Reshaping a minibinder against DsbD

The target was the protein-disulfide reductase DsbD from a hydrothermal vent metagenome, possibly just one domain of it: MLAYGILLWGLVARGGGDMLAPLSGYGASGTQVEQTHLKFERIKSSNDLDQVLTKANKNNQIVMLDFYADWCISCKELERFVFSNADVVNAMKNAIPLQADVTDNDATDKALMARFNIIGPPAILFFKNGIENRSQRIVGEINAQGYLEHLIKVQ

The starting design was a minibinder of 68 residues: DREKELFLYNFVRSYLIIREMLRELVANALSGDDPDGLTDEEIIEKYRLYKKMLRKIPEYFADFAAAN

In silico complex, binder last:
């Protein structure tokens, strides 16, 4: 499994450029790629999350929380192959997508991860009416179609 | 535990890929063959970035081991 994962990454990275940065050669210019991407609101603390959950509950909006780190290759693959997909962006238009950047792994990051029993990225959590449905977490690999099918179940 | 296996897999996979990217960066810099046309300053900055990432990943693994 690990050798397969490294081989697959090598093939994609060599064909698609630097996976740790936005792909400049994939489709359009780097700035255009950013404009077609799902727009995350960055949060840091549990209090930040609670404020968004309160707002979302008033508006009957689903909240998605994406745990992300700069070193996380699977997170970069989600950005490239799922969150830049136009159908995914459209399907999320009435939801609130949040991103917790836990790269620093400081006390605040650890507290947020501990609240949800998350050891580290990647993890995608879904909240409805201010309450997480743990059965709907995405912690494994998923492509754009799988994510869209998953969203149907979240509703 | 499936969720713990996925976290461990992702930690190890990310570490090994970034380590390979660092090896390639150094090899290209030493050979003088830089397919991306990076300046020396850009190469040094990427080197520092990849090294920082490789230091951070074991911190998560240590936290995982302490929790279990």
């Amino acid at each position: 499994m690990l050798a397969y994962g490294i081989l697959l990454w090598g093939l994609v990275a060599r064909g698609g450029g630097d996976m740790l940065a936005p792909l400049s050669g994939y489709g359009a210019s780097g700035t255009q790629v950013e404009q077609t991407h799902l727009k995350f609101e960055r949060i840091k603390s549990s209090n930040d999350l609670d404020q968004v959950l309160t707002k979302a509950n008033k508006n009957n909006q689903i909240v998605m929380l994406d745990f992300y780190a700069d070193w996380c290759i699977s997170c970069k693959e989600l950005e490239r192959f799922v969150f830049s997909n136009a159908d995914v962006v459209n399907a999320m238009k009435n939801a609130i997508p949040l991103q917790a950047d836990v790269t620093d792994n400081d006390a605040t990051d650890k507290a947020l991860m501990a609240r949800f029993n998350i050891i580290g990225p990647p993890a995608i959590l879904f909240f409805k009416n201010g309450i997480e449905n743990r059965s709907q977490r995405i912690v494994g690999e998923i492509n754009a179609q799988g994510y869209l099918e998953h969203l149907i179940k979240v509703q | 535990d499936r969720e713990k296996e996925l976290f461990l897999y992702n930690f190890v996979r990310s570490y090994l890929i970034i380590r390979e990217m660092l090896r390639e960066l150094v090899a290209n810099a030493l050979s003088g063959d830089d397919p991306d046309g990076l300046t020396d300053e850009e190469i040094i900055e990427k080197y520092r970035l990849y090294k920082k990432m490789l230091r951070k990943i074991p911190e998560y693994f240590a936290d995982f081991a302490a929790a279990n």

Two binder helices lay across the site. The first ran from the target's Val139 and Ile119, past Ser74 and Glu77, to a greasy patch at Ile73, Trp9 and Leu20. The second reached from the target's Asp18 toward Asn105 and Met113, and both leaned on target Trp71.

All structures and binding effects here were model predictions, and experiments might show otherwise. Each step altered the parent sequence, meaning the best design up to that point.

The first step was K4E+R13I+I17V+E20R. On the binder, Lys4 had rested on target Ile119, Arg13 had formed a salt bridge with target Glu77, Ile17 had touched target Trp9 and Ile73, and Glu20 had no stable partner. The set was predicted to weaken binding severely and was dropped. The model could not place this binder reliably, so there were no new contacts to interpret. Losing a charge pair while trimming a hydrophobic side chain may have been too much.

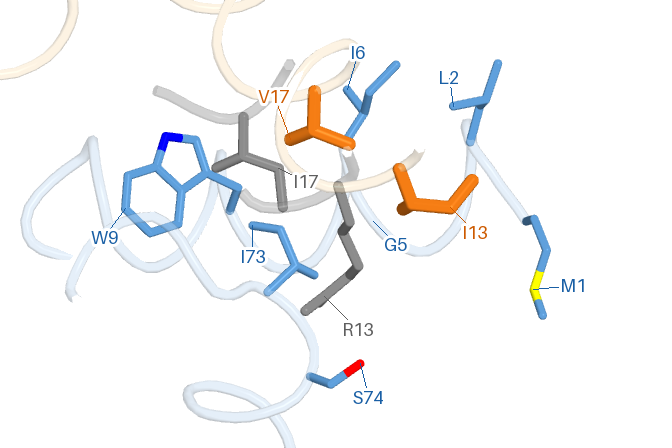
I17V and R13I near target Trp9, Ile73 and Ser74, with old side chains gray, new ones orange and target residues blue. Here and below, any dashes link polar atoms that lie close in one sampled model; the text counts only contacts that most of the models share.

Next came L30R+M53Y. The binder's Leu30 had made no lasting contact, while Met53 lay against target Leu20, Asp70 and Trp71. Predicted binding was improved, and this became the parent sequence. Tyr53 kept the same neighbors, Arg30 stayed off the target, and nearby binder Tyr50 gained a hydrogen bond to target Asp18. A broad ring plausibly fitted between leucine and tryptophan better than a flexible methionine, though the two substitutions were not tested separately.

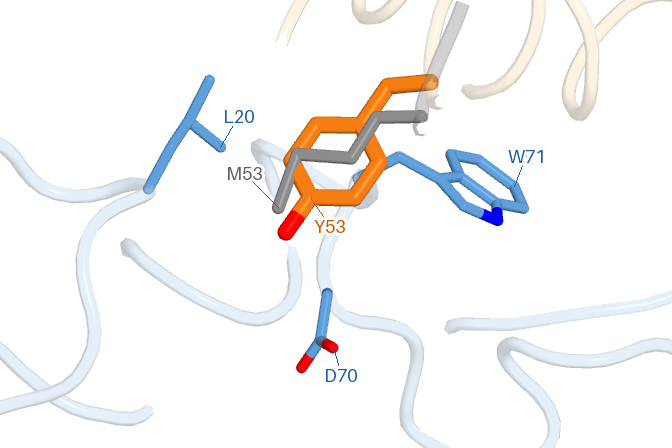
M53Y beside target Leu20, Asp70 and Trp71.

D33I changed a binder loop residue that had no regular contact with the target. It was expected to enhance affinity and was carried forward. Ile33 did not engage the target either, so the contacts left this gain unexplained.

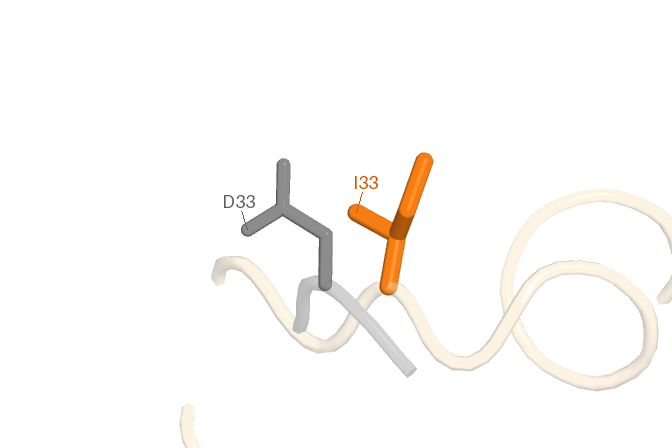
D33I, with no target residue near enough to draw.

The fourth step was L16F+M21A. Binder Leu16 had no consistent partner at this stage, and Met21 rested on target Leu20. The variant was predicted to bind worse and was set aside. Neither new side chain held a contact, the binder shifted, and its Ile18 also lost target Leu20. Uncovering that leucine was a likely cost, although the bulkier Phe16 may have contributed.

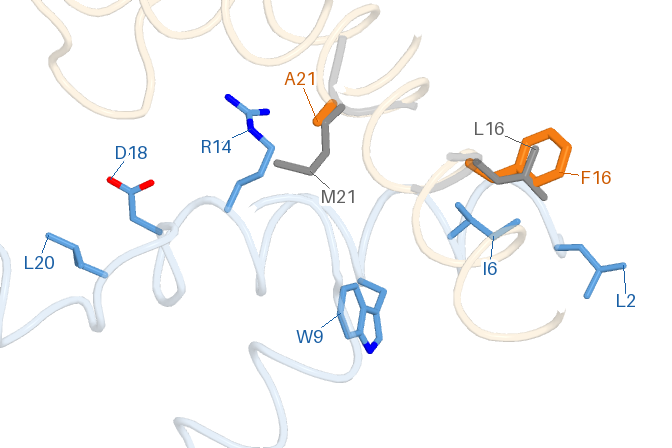
M21A and L16F near target Leu2, Ile6, Trp9 and Leu20.

In R13Y+N28Y, binder Arg13 had been bonded to target Ser74 and Glu77, whereas Asn28 was uninvolved. The pair was predicted to diminish binding, and the parent sequence stood. Tyr13 lay against target Leu2 and Ile73 and hydrogen-bonded to Glu77, while Tyr28 found no partner. A neutral hydroxyl was probably a poor replacement for a positive charge beside that glutamate.

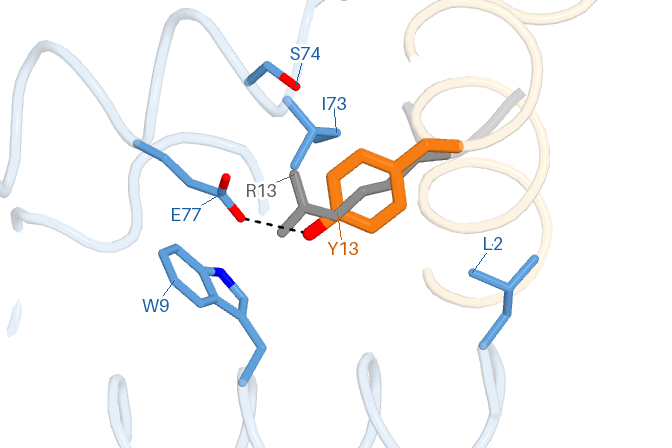
R13Y among target Leu2, Ile73, Ser74 and Glu77.

K56F replaced a binder lysine that lay along target Asp104 and hydrogen-bonded to its backbone. Predicted binding was reduced, so the lysine stayed. Phe56 touched target Trp71 and Thr103 instead, and binder Tyr60 picked up target Met113 and Pro121. The extra packing apparently could not repay the lost hydrogen bond at this polar edge.

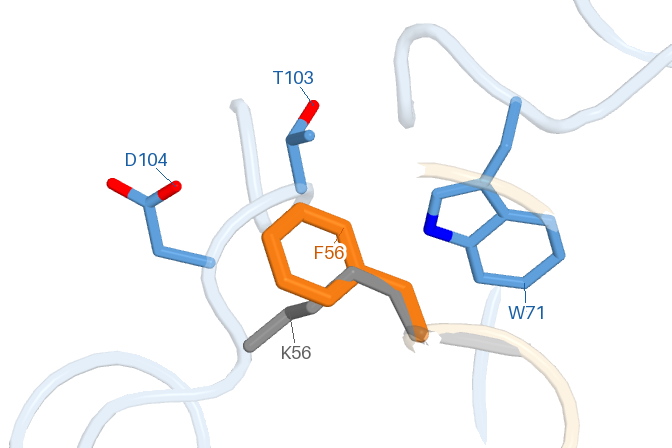
K56F near target Trp71, Thr103 and Asp104.

Then came F7Y+M21L+E24D+E59R. Binder Phe7 had covered target Ile118, Ile119, Gly120 and Val139, and Met21 had touched target Leu20. The binder's Glu24 paired with target Arg14, and its Glu59 grazed target Asn105. The combination was expected to reduce affinity and was not kept. Tyr7 lost target Ile118, Leu21 kept its partner, and neither Asp24 nor Arg59 held one. The binder also moved, breaking the bond from its Arg13 to target Ser74. No single substitution could be blamed.

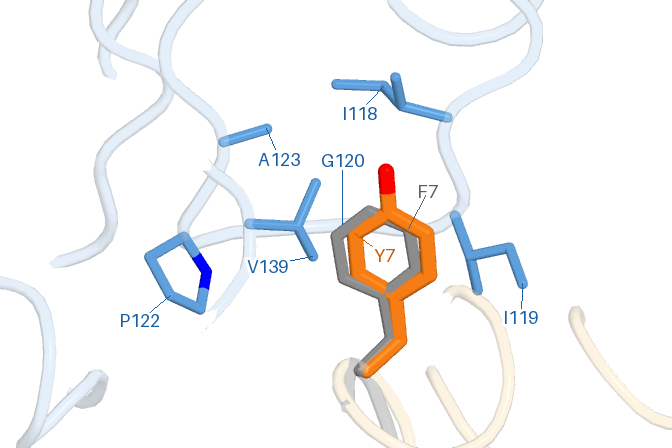
F7Y beside target Ile118, Ile119, Gly120 and Val139.

The eighth step, F7Q+F11L+S31A+D34N, revisited binder Phe7 on that same patch, along with Phe11, which touched target Trp71, Ile119 and Gly120. Binder Ser31 and Asp34 had no lasting partners. This set was predicted to strengthen binding and became the parent sequence. Gln7 hydrogen-bonded to the backbone of target Ile119, Leu11 kept only Trp71, and Ala31 and Asn34 remained uninvolved. The binder's Lys4 and Asn10 gained backbone bonds to target Asn117 and Val139, respectively, and its Leu8 reached target Ile119. Smaller side chains may have let the helix settle against exposed loop backbone, but the credit belonged to the group.

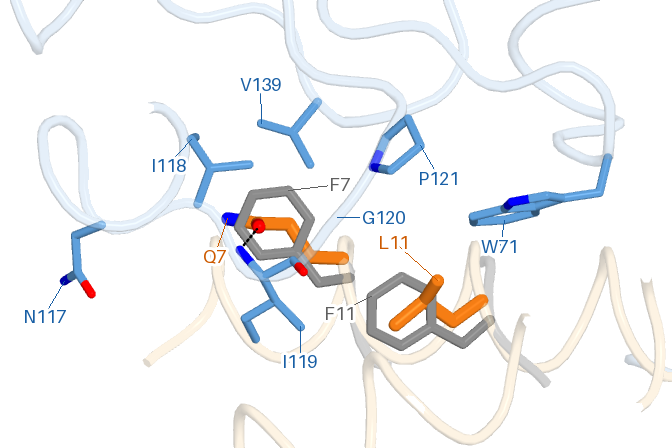
F7Q and F11L near target Trp71, Asn117, Ile119 and Val139.

E3W replaced a binder glutamate that formed a salt bridge with target Arg137 and touched Val139. The model expected it to reduce affinity, and Glu3 was retained. Trp3 kept only the valine contact, the binder shifted, and its Tyr50 lost the bond to target Asp18. With target Arg134 also close, this corner seemed to favor a negative charge over bulk.

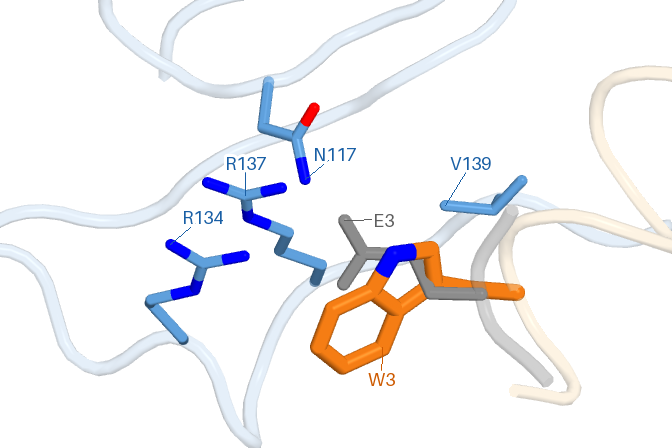
E3W near target Arg134, Arg137 and Val139.

Y60F removed just a hydroxyl. Binder Tyr60 had sat among target Trp71, Asn105, Met113 and Gly120, hydrogen-bonding to the backbone of Val102. The substitution was predicted to boost binding and joined the parent sequence. Phe60 gave up that bond but kept the other neighbors and pressed against target Val102 and Pro121. In this largely nonpolar pocket, a snug ring was probably worth more than a buried hydrogen bond.

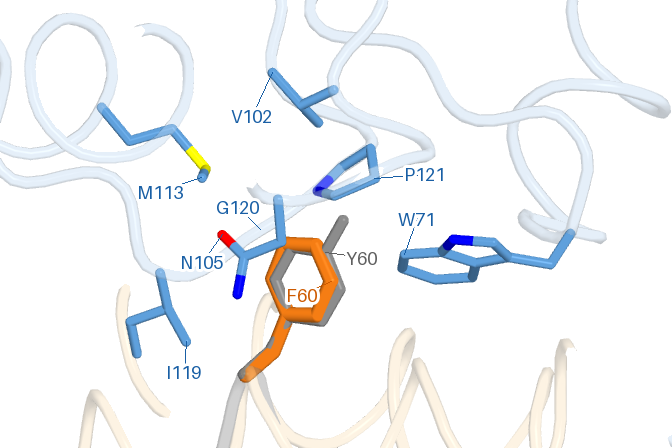
Y60F among target Trp71, Val102, Asn105, Met113 and Pro121.

The next step was Q7Y+K46R+F60Y+F64Y. Binder Gln7 had bonded to the backbone of target Ile119, Lys46 had paired with target Asp18, Phe60 had filled the pocket just described, and Phe64 had touched target Ile119. This design was predicted to bind far worse and was discarded. Arg46 preserved the salt bridge, but Tyr7 lost the backbone bond, Tyr60 lost target Met113, Gly120 and Pro121, and Tyr64 only brushed Ile119. Binder Glu3 also let go of target Arg137. Undoing the previous gain likely explained part of the drop, with crowding by the other tyrosines a possible addition.

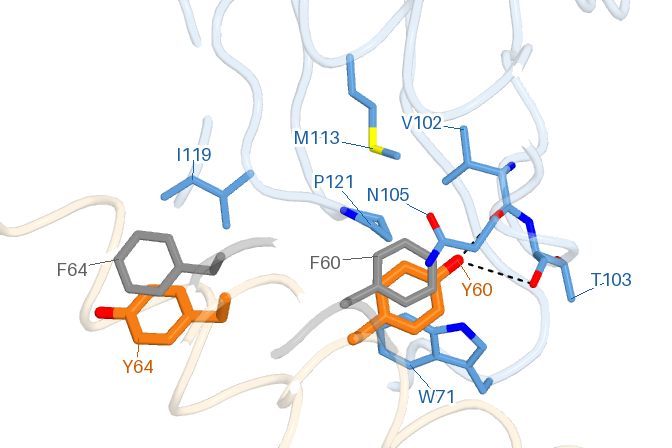
F60Y and F64Y near target Trp71, Val102, Met113 and Ile119.

E24D, on its own this time, shortened the binder side chain that paired with target Arg14. Predicted binding was essentially unchanged, and the parent sequence stayed. Asp24 no longer held the arginine, suggesting that this salt bridge contributed little.

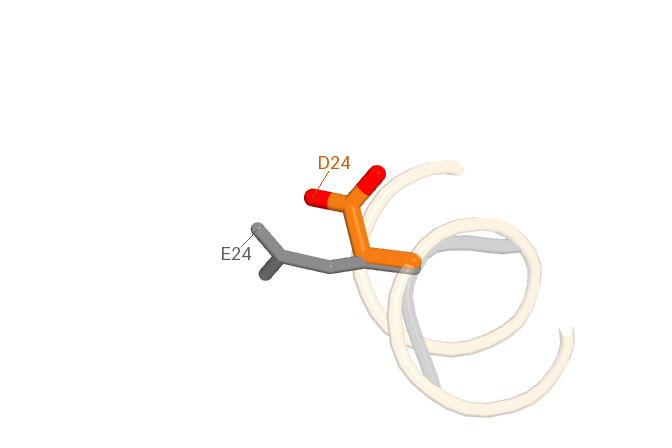
E24D, with the old binder overlaid on the new pose and no target residue near enough to draw.

In I17F+I57Y, binder Ile17 had nestled against target Ile6, Trp9 and Ile73, and Ile57 against target Trp71. Predicted binding was sharply reduced, and both isoleucines were kept. Phe17 retained target Ile73 but traded the others for Val12, while Tyr57 added a bond to the backbone of Trp71. Binder Leu8 and Tyr9 lost contacts farther away, as might happen if one or both rings were too large for their places.

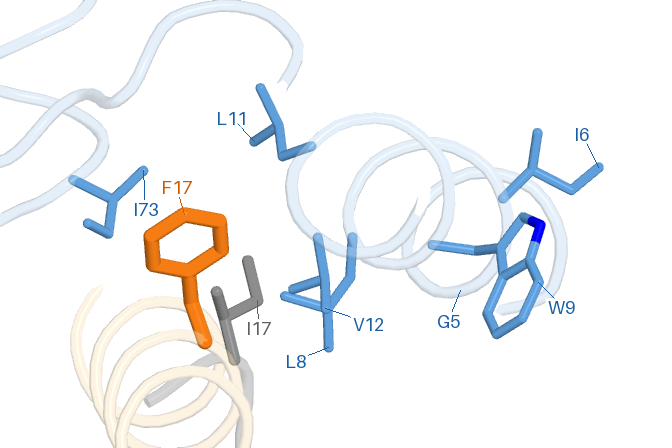
I17F near target Ile6, Trp9, Val12 and Ile73.

L16V trimmed a binder leucine that by now touched target Leu2 and Ile6. It left predicted binding about where it was and was not adopted. Val16 only skimmed target Ile6, so this packing appeared dispensable.

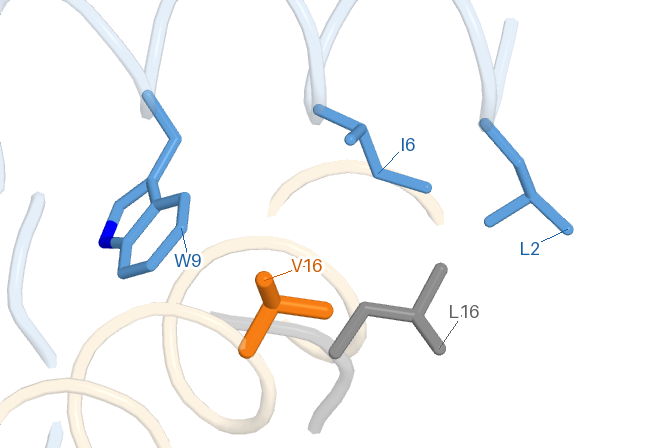
L16V beside target Leu2, Ile6 and Trp9.

Y50E replaced the binder tyrosine that hydrogen-bonded to target Asp18 and rested on Leu20. The variant was predicted to bind about as well as the parent sequence, which was retained. Glu50 made no lasting contact, and binder Ile18 and Met21 both lost target Leu20. The contacts did not explain such tolerance, and they cast doubt on how much covering that leucine mattered.

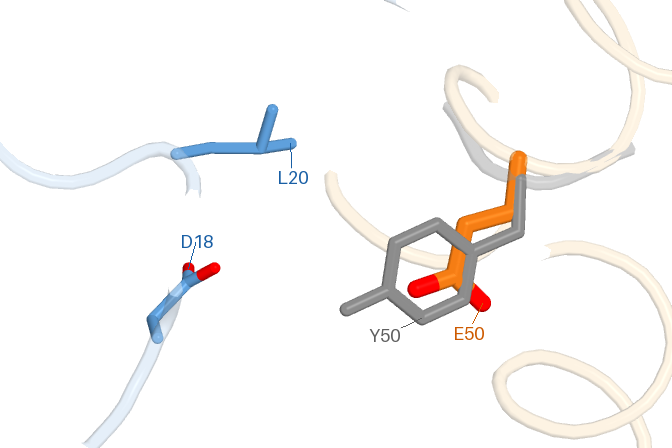
Y50E near target Asp18 and Leu20.

S14W altered a binder serine that lay against target Trp71 and hydrogen-bonded to the backbone of Ile73. It was predicted to diminish binding greatly and was rejected. Trp14 spread across target Trp71, Cys72, Ile73 and Ser74, but the backbone bond vanished, the binder shifted, and its Asn10 lost target Ser74. Most likely there was room here only for a small side chain.

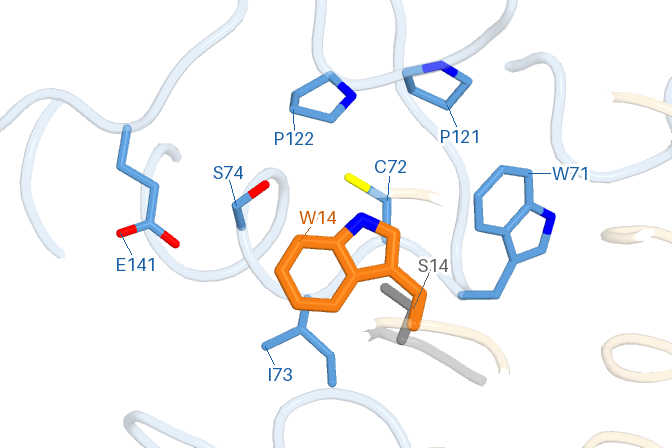
S14W against target Trp71, Cys72, Ile73 and Ser74.

Y53L returned to the binder ring lying on target Leu20 and Trp71. The change was predicted to weaken binding, so Tyr53 stayed. Leu53 touched both residues and Asp70 too, yet binder Gln7 and Leu8 lost packing on target Val139 and Ile119, respectively. Together with the earlier move from methionine, this suggested that an aromatic ring seated the binder better than an aliphatic chain.

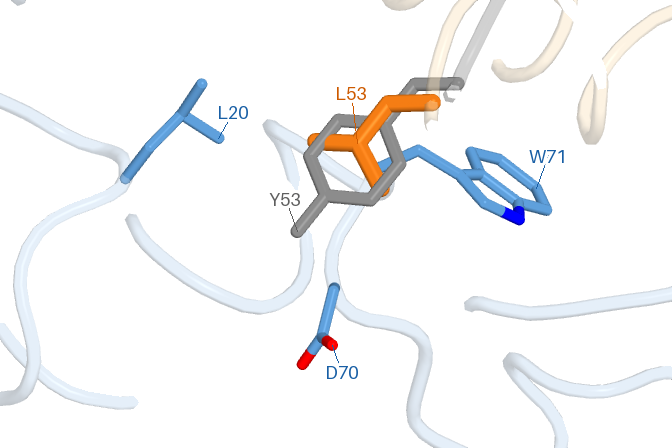
Y53L beside target Leu20, Asp70 and Trp71.

R13Y+Y53T combined a change at binder Arg13, the partner of target Ser74 and Glu77, with one at Tyr53, on target Leu20 and Trp71. The pair was expected to reduce affinity substantially and was not carried forward. Tyr13 touched target Ile73 and again offered Glu77 only a neutral hydrogen bond, while Thr53 reached only Trp71. The losses of charge and ring probably compounded each other.

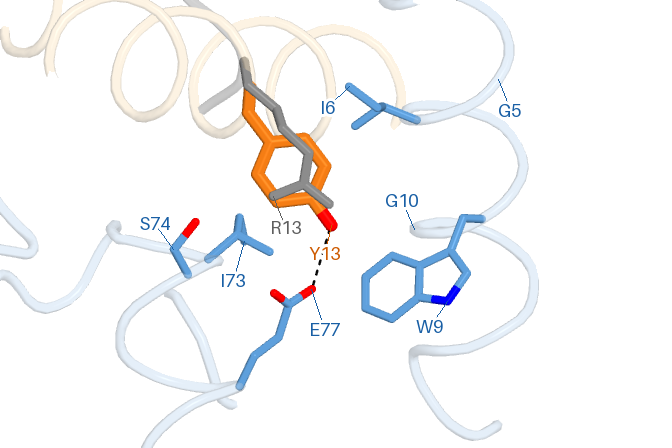
R13Y near target Ile73, Ser74 and Glu77.

The best design overall was therefore the one from the tenth step, carrying F7Q+F11L+L30R+S31A+D33I+D34N+M53Y+Y60F. It had a confidently modelled interface and was predicted to bind far better than the starting design.

Its sequence was: DREKELQLYNLVRSYLIIREMLRELVANARAGINPDGLTDEEIIEKYRLYKKYLRKIPEFFADFAAAN

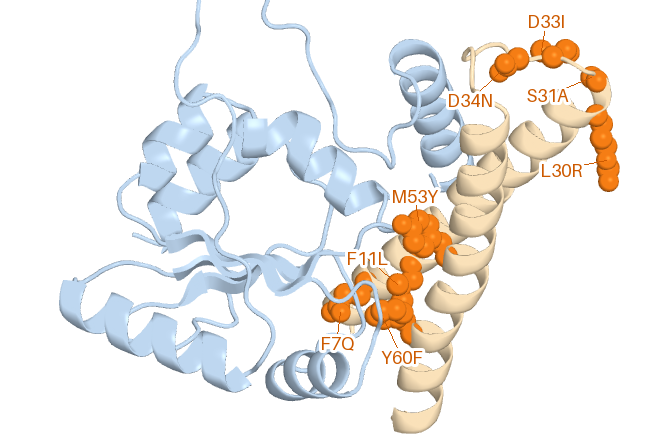
The final complex, with the target pale blue, the binder pale orange and side chains that differ from the start as orange spheres.

For this target, the predictions favored a hydrophobic center around its Trp71, with an aromatic ring at binder position 53 and phenylalanine rather than tyrosine at 60. Binder position 14 did better small and able to bond to backbone. Less certainly, since they were changed only in groups, the favored binder residues included isoleucines at 17 and 57, leucine at 11, and glutamine at 7 against the backbone of target Ile119.

Around that center, the predictions favored binder Glu3 facing the target's arginines, Lys56 at the backbone of target Asp104 and, probably, Arg13 facing target Glu77. Binder positions 16, 24 and 50 tolerated the single substitutions tried. The changes to avoid were large rings in tight places and greasy side chains in place of those polar anchors.